Biochemist: The target is an AlpA family transcriptional regulator: MPNSSQDGDTLINKQTVSFKVGFGKTKLAEMVKNNQFPQPIRFSQNCIRWRLSEVNQWIEEQAATRNIQGGNE

The starting nanobody, numbered sequentially along its chain, is: QVQLQESGGGLVQAGGSLRLSCAASGNDSIPSAMGWYRQAPGKERELVASIFWNGVTKYADSVKGRFTISRDNAKNTVYLQMNSLKPEDTAVYYCAAIYGYVPPSRFDKEENYDYWGQGTQVTVSS

Predicted complex (target, then binder):
Amino acid sequence: MPNSSQDGDTLINKQTVSFKVGFGKTKLAEMVKNNQFPQPIRFSQNCIRWRLSEVNQWIEEQAATRNIQGGNE
Amino acid sequence: QVQLQESGGGLVQAGGSLRLSCAASGNDSIPSAMGWYRQAPGKERELVASIFWNGVTKYADSVKGRFTISRDNAKNTVYLQMNSLKPEDTAVYYCAAIYGYVPPSRFDKEENYDYWGQGTQVTVSS
């Protein structure tokens, strides 16, 4: 989406995060709970958002691990 | 409140083995990383080994091939198998954990470890 040209940081909802990372909402919630994904910003009980920059960075960080074989650094 | 409890330290002859354990309690989530640090008298605390939630490990060069870190996420417990022990391994060994997201490239960085055990003494006699 073209929003990457605007200040570099947009708040996105759970549905958009789920689409971008390819995991269902239940799996995403589990990953957040288990410290495997960036924590959202919680505006209210039913209003949570992520910074787009943090989600994109997370994707890049996971892509970089495909070349890491346990203990081979 | 997260608490880390180490066990398995003690006195051992050079060439011997010890197995350290550290159980985390007080938080049901899986820590993103757990690790072992050590501090000998008069020296700075240093990484021994760390293990990420997905099983990726990092070791200090001085222990590679002799020490093995593993974790049991169901029990939130980390283990350190220490073989071929040397007098230079004598130190207080601290268990540590990260309860927050950390990039895979930084789980071995001490500044990211928020929770620490009280330490267990390992003494290797010649």
């Amino acid at each position: 989406m073209p929003n990457s040209s605007q200040d570099g940081d947009t708040l996105i909802n759970k549905q958009t995060v789920s689409f971008k990372v390819g995991f269902g909402k239940t799996k995403l919630a589990e990953m957040v709970k288990n410290n495997q994904f960036p924590q959202p910003i919680r505006f209210s009980q039913n209003c949570i958002r992520w910074r787009l920059s943090e989600v994109n960075q997370w994707i890049e960080e996971q892509a970089a691990t495909r070349n890491i074989q346990g203990g081979n650094e | 409140q997260v608490q880390l409890q180490e066990s398995g330290g003690g006195l051992v002859q050079a060439g011997g083995s010890l197995r350290l354990s550290c159980a985390a309690s007080g938080n049901d989530s899986i820590p993103s990383a757990m690790g072992w640090y050590r501090q000998a008298p008069g020296k700075e605390r240093e990484l021994v080994a760390s293990i990420f939630w997905n099983g990726v490990t990092k070791y200090a060069d001085s222990v590679k091939g002799r020490f093995t870190i593993s974790r049991d996420n169901a029990k939130n417990t980390v283990y350190l198998q220490m073989n071929s022990l040397k007098p230079e391994d004598t130190a207080v060994y601290y268990c540590a954990a990260i309860y927050g997201y950390v990039p895979p490239s930084r789980f071995d960085k001490e500044e990211n470890y928020d929770y620490w055990g009280q330490g267990t003494q390992v003494t290797v006699s010649s």

Structural biologist: All structures and binding effects here are computed, not measured.

Biochemist: In the binder's CDR3, G100 makes a backbone hydrogen bond to the target's N35, P103 packs against its E61, and P104 against E61 and T65. Does G100E+P103S+P104R tend to improve or spoil binding?

Structural biologist: It is predicted to spoil it, with no reliable pose. Replacing a glycine and two prolines may reshape the loop.

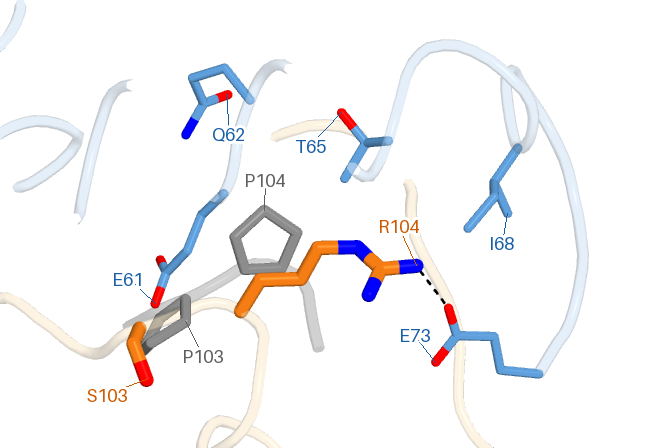
P104R and P103S near the target's E61, Q62 and T65, with old side chains gray, new ones orange and target residues blue. Dashes in these pictures mark polar contacts in a single prediction; the text counts only contacts that most of the models share.

Biochemist: The binder's Y99 grazes the target's N35, while Y101 packs against its Q36, F37 and W58 and hydrogen-bonds to E61 and Q62. I only have budget for improvements. Does Y99H+Y101M+P104L qualify?

Structural biologist: It doesn't; predicted binding goes down, and the binder cannot be placed confidently. Flexible methionine may be a poor substitute for a ring beside the target's aromatics.

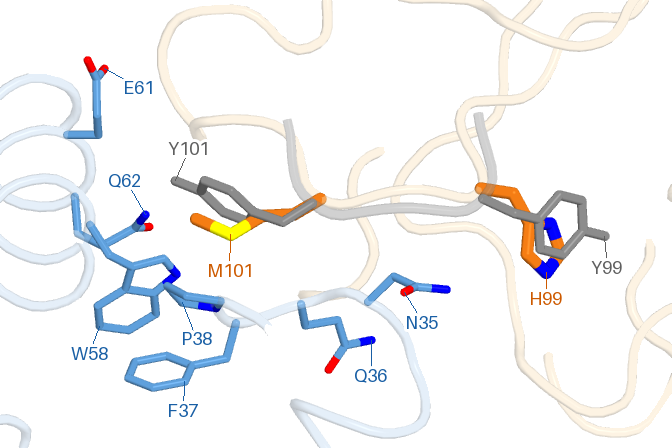
Y101M and Y99H near the target's N35, F37 and W58.

Biochemist: S32 in CDR1 rests against the target's N35, and P104 against its E61 and T65. Assume S32A+P104L were introduced. Is binding predicted to drop?

Structural biologist: No, it's predicted to rise, so this becomes the parent. A32 only brushes N35. L104 packs against the target's E61 and hydrogen-bonds to it through the backbone, plausibly using the NH that proline lacks. The binder's N54 gains a hydrogen bond to the target's T65, although Y101 loses its contacts with Q36 and W58 and its bond to E61.

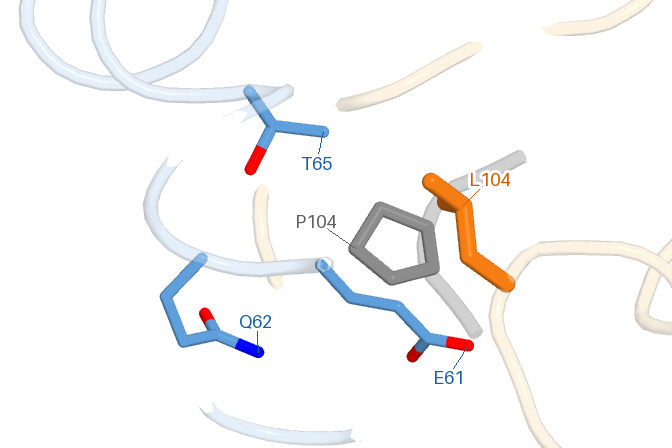
P104L beside the target's E61, Q62 and T65.

Biochemist: I30 in CDR1 packs against the target's N34 and makes backbone bonds to N34 and N35. W53 in CDR2 lies against the target's Q36, and L104 holds its E61. Tag I30D+W53F+L104R: better, worse or tie.

Structural biologist: Much worse, by prediction, with no dependable pose. Two hydrophobic side chains become charged and a ring shrinks, so the cause is ambiguous.

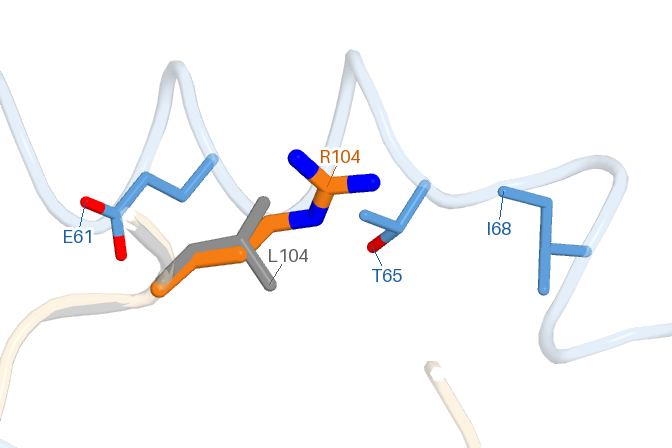
L104R, overlaid on the parent's pose, near the target's E61, T65 and I68.

Biochemist: W53 meets the target's Q36, and Y101 now lies against its F37 and P38. Would W53F+Y101F tighten or loosen the grip?

Structural biologist: Loosen it greatly, the prediction says. No convincing pose emerges, so contacts cannot explain why such conservative substitutions cost so much.

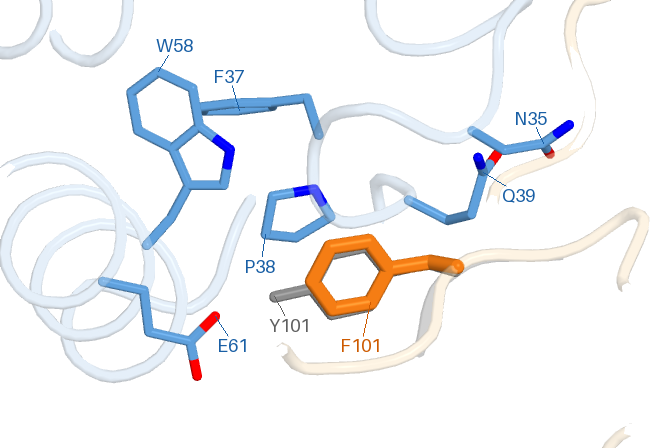
Y101F near the target's F37, P38 and W58.

Biochemist: P103 only skims the target's Q57 and E61. With W53 still on its Q36, does W53F+P103V tend to help or hurt?

Structural biologist: It is predicted to hurt badly. F53 keeps the target's Q36, V103 packs against E61, and Y101 regains Q36 and W58. However, the binder's N54 loses its bond to T65, so the smaller ring next door may seat CDR2 differently.

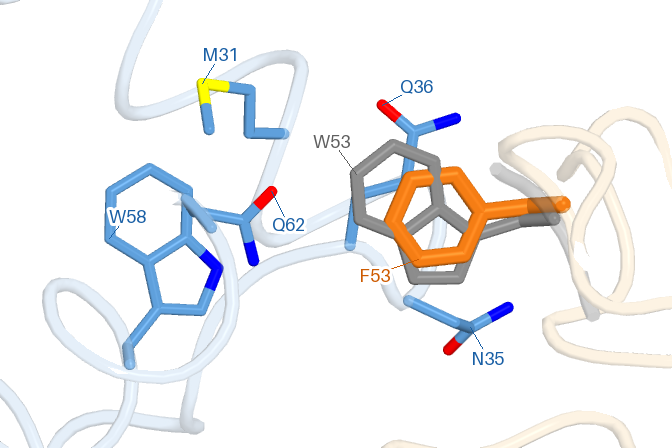
W53F near the target's M31, Q36 and Q62.

Biochemist: I30 holds the target's N34 and N35, and P103 skims its Q57 and E61. Does I30R+P103V earn a place in my budget?

Structural biologist: It does; predicted binding goes up, and this is the new parent. R30 and V103 make the same contacts as their predecessors. W53 gains the target's Q62 and Y101 regains W58, while G100 loses its backbone bond to N35. The aromatics may sit better, but neither substitution can be credited separately.

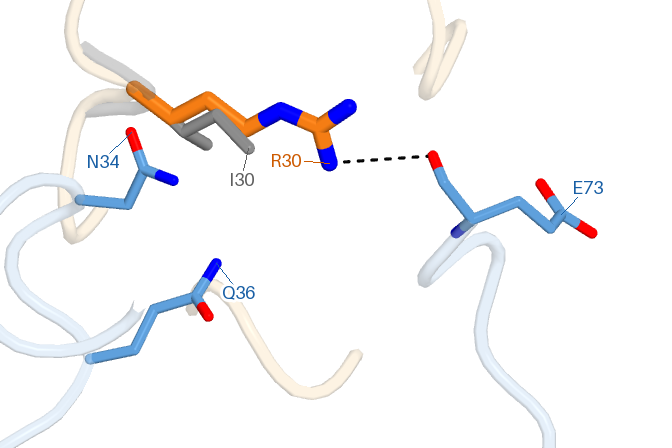
I30R near the target's N34 and Q36.

Biochemist: Y99 grazes the target's N35, Y101 packs against its F37, P38 and W58, and L104 holds E61 and T65. With Y99M+Y101D+L104V, is binding predicted to drop?

Structural biologist: Yes, steeply, and the pose becomes uncertain. Aspartate at 101 is a likely culprit, putting a charge against a hydrophobic patch.

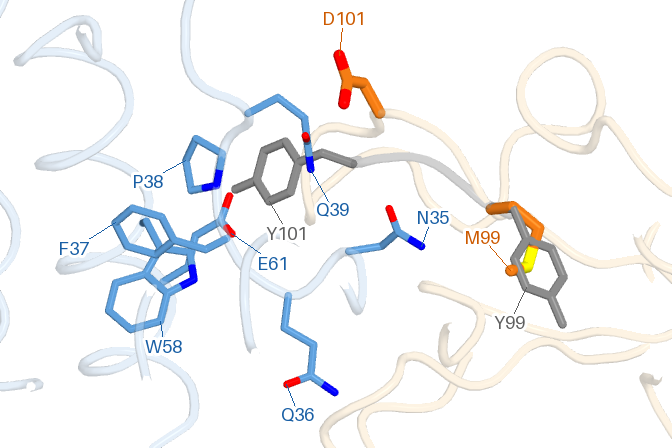
Y101D and Y99M, overlaid on the parent's pose, near the target's N35, F37, P38 and W58.

Biochemist: W53 spans the target's M31, Q36 and Q62, G100 brushes its N35, and Y101 covers F37, P38 and W58. Is W53F+G100R+Y101F better, worse or a tie?

Structural biologist: A predicted tie, so the parent stays. F53 keeps only the target's Q36, R100 hardly touches N35, and F101 adds Q36 to the tyrosine's contacts. A gain in CDR3 may offset a loss in CDR2.

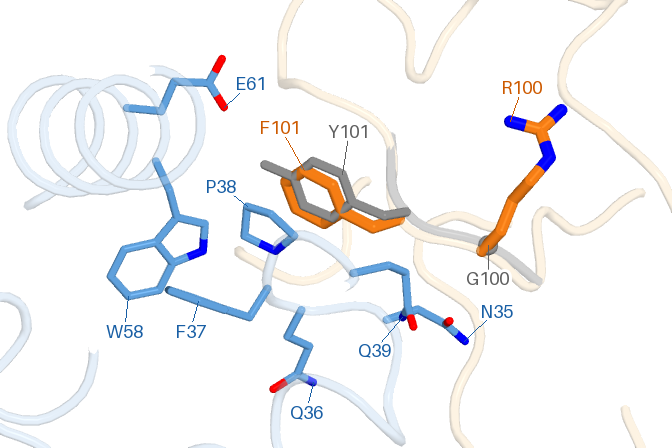
Y101F and G100R near the target's N35, Q36, F37, P38 and W58.

Biochemist: Y101 sits on that same patch, and L104 on the target's E61 and T65. Would Y101F+L104V tighten or loosen the grip?

Structural biologist: Loosen it, in the model, even though F101 adds the target's Q36 and V103 packs against E61. V104 keeps the packing but loses the backbone bond to E61, perhaps because branching so near the backbone shifts the loop.

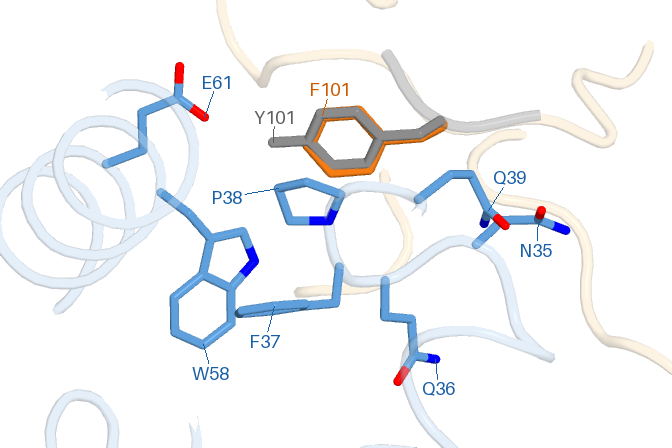
Y101F beside the target's Q36, F37, P38 and W58.

Biochemist: In CDR1, D28 lightly touches the target's K33 and N34, and A32 its N35. Does D28T+A32R tend to improve or spoil binding?

Structural biologist: It is predicted to spoil it severely, leaving no trustworthy pose. Arginine may not fit at 32, or losing a negative charge near the target's K33 may matter.

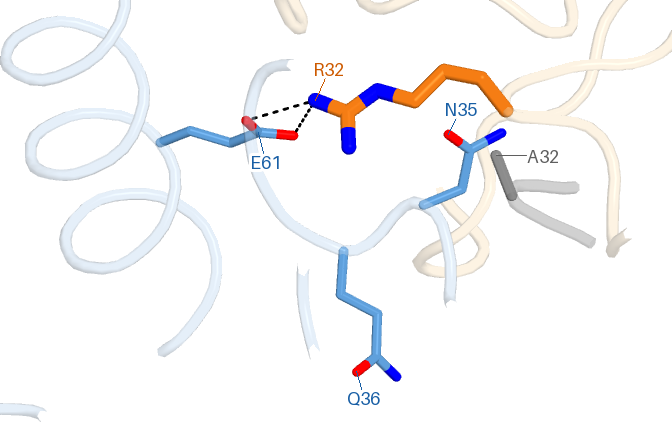
A32R near the target's N35, Q36 and E61.

Biochemist: G55 in CDR2 skims the target's I68 and G70, G100 brushes its N35, and Y101 covers F37, P38 and W58. Does G55D+G100P+Y101W qualify as an improvement?

Structural biologist: It doesn't; predicted binding falls sharply. D55 only grazes the target's G70 and P100 its N35. Yet W101 adds N35 and Q36, and Y99 gains a backbone bond to N35. Contacts don't explain the decline, though replacing two glycines could strain the loops.

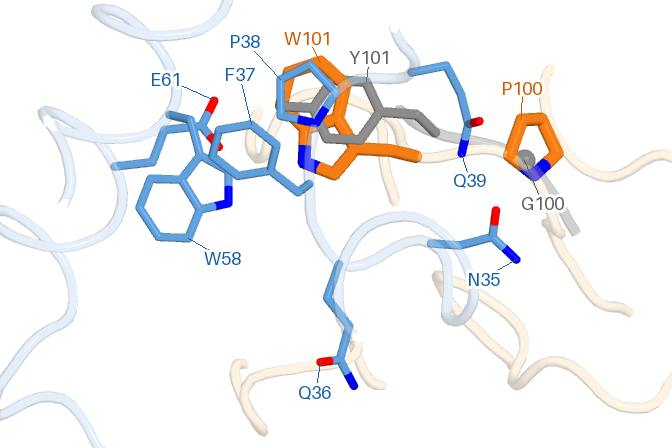
Y101W and G100P near the target's N35, Q36, F37, P38 and W58.

Biochemist: D28 has little contact with the target's K33 and N34, and Y99 little with its N35. Assume D28F+Y99E. Is binding predicted to drop?

Structural biologist: Yes, by a lot, with no credible pose. Every variant replacing either residue has lost its pose, so they may support the loops, though neither is changed alone.

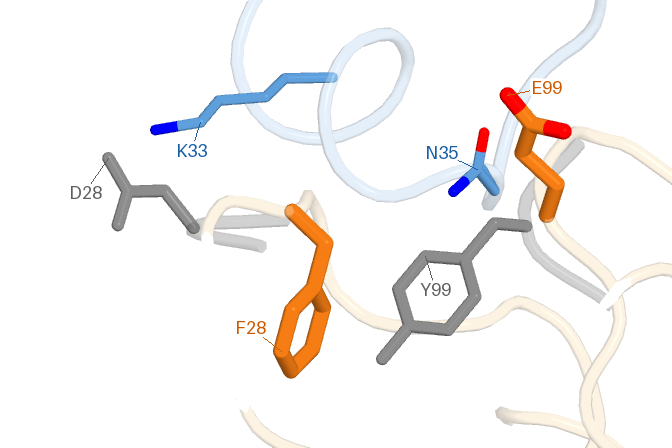
D28F and Y99E, overlaid on the parent's pose, near the target's K33 and N35.

Biochemist: R30 holds the target's N34 and N35, and L104 its E61 and T65. How would you tag R30Q+L104Q?

Structural biologist: Predicted to be far worse. The backbone bonds survive, and Q30 even adds a hydrogen bond to the target's Q36. But Q104 no longer packs against T65, and the binder's N54 loses its bond there. Leucine's hydrophobic bulk may help hold both loops against that helix.

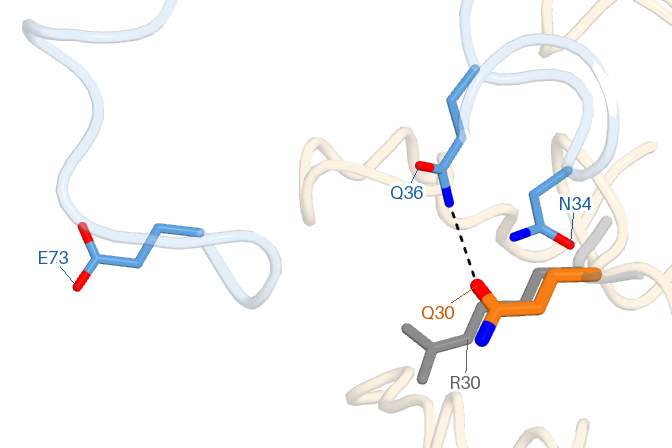
R30Q near the target's N34 and Q36.

Biochemist: With R30 on the target's N34 and N35, and V103 skimming its Q57 and E61, would R30S+V103S tighten or loosen the grip?

Structural biologist: The prediction is a much looser grip. S30 retains arginine's contacts, S103 grazes only the target's E61, and N54 again loses its bond to T65. Those modest changes don't fully explain such a decline.

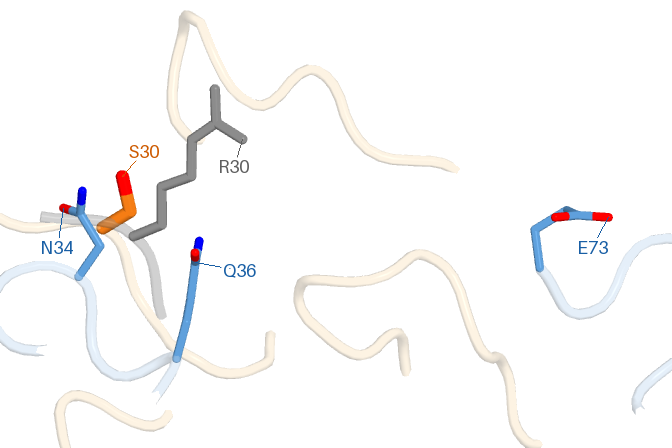
R30S near the target's N34 and Q36.

Biochemist: F52 in CDR2 has no consistent target contact, G100 brushes the target's N35, and Y101 covers its F37, P38 and W58. Does F52Y+G100R+Y101F tend to improve or spoil binding?

Structural biologist: It is predicted to improve it, and the variant is kept. Y52 just reaches the target's E61, and R100 only brushes N35. F101 adds N35 and Q36, and V103 now packs against Q57. The same CDR3 pair only ties alongside W53F, so keeping tryptophan, adding Y52, or both probably make the difference.

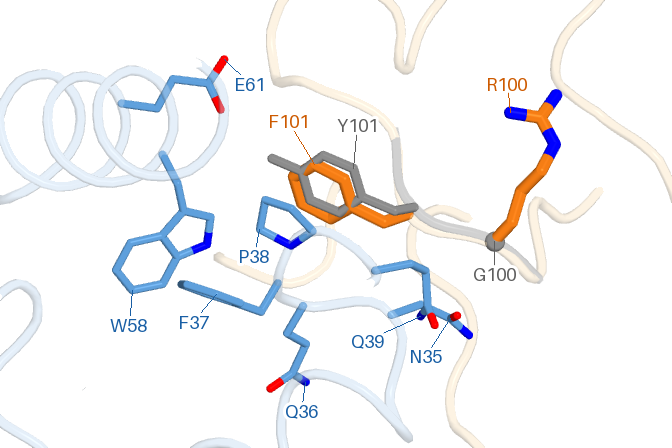
Y101F and G100R beside the target's N35, Q36, F37, P38 and W58.

Biochemist: Which design is best overall?

Structural biologist: That one, carrying I30R+S32A+F52Y+G100R+Y101F+P103V+P104L. Its modelled interface is confident, and it is predicted to bind far better than the start: QVQLQESGGGLVQAGGSLRLSCAASGNDSRPAAMGWYRQAPGKERELVASIYWNGVTKYADSVKGRFTISRDNAKNTVYLQMNSLKPEDTAVYYCAAIYRFVVLSRFDKEENYDYWGQGTQVTVSS

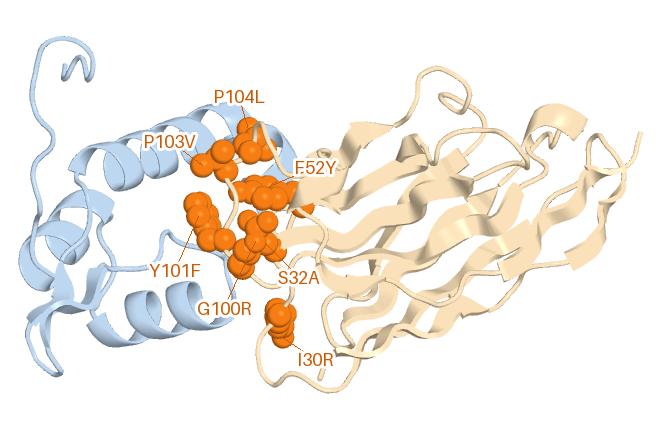
The whole final complex, with the target pale blue, the binder pale orange and side chains that differ from the start as orange spheres.

Biochemist: What does this target want from a binder?

Structural biologist: The predictions favor an aromatic ring at binder position 101, covering the target's N35 to P38 loop and W58. Phenylalanine suits it in the final combination, though not in every one. They favor tryptophan at 53, spanning the target's M31, Q36 and Q62, and leucine at 104, packing against its E61 and T65 with a backbone bond to E61.

Around these, the binder's N54 hydrogen-bonds to the target's T65, V56 packs against T65 and I68, and V103 against Q57. In CDR1, S29 rests against the target's K33, while position 30 anchors N34 and N35 through its backbone, with arginine the favored side chain.

The predictions argue against nonaromatic residues at 101, polar or charged ones at 104, short polar ones at 30, bulk at 32, shrinking W53, and replacing D28 or Y99. Since substitutions always come in groups, each preference is an inference, and extra contacts alone do not guarantee better predicted binding.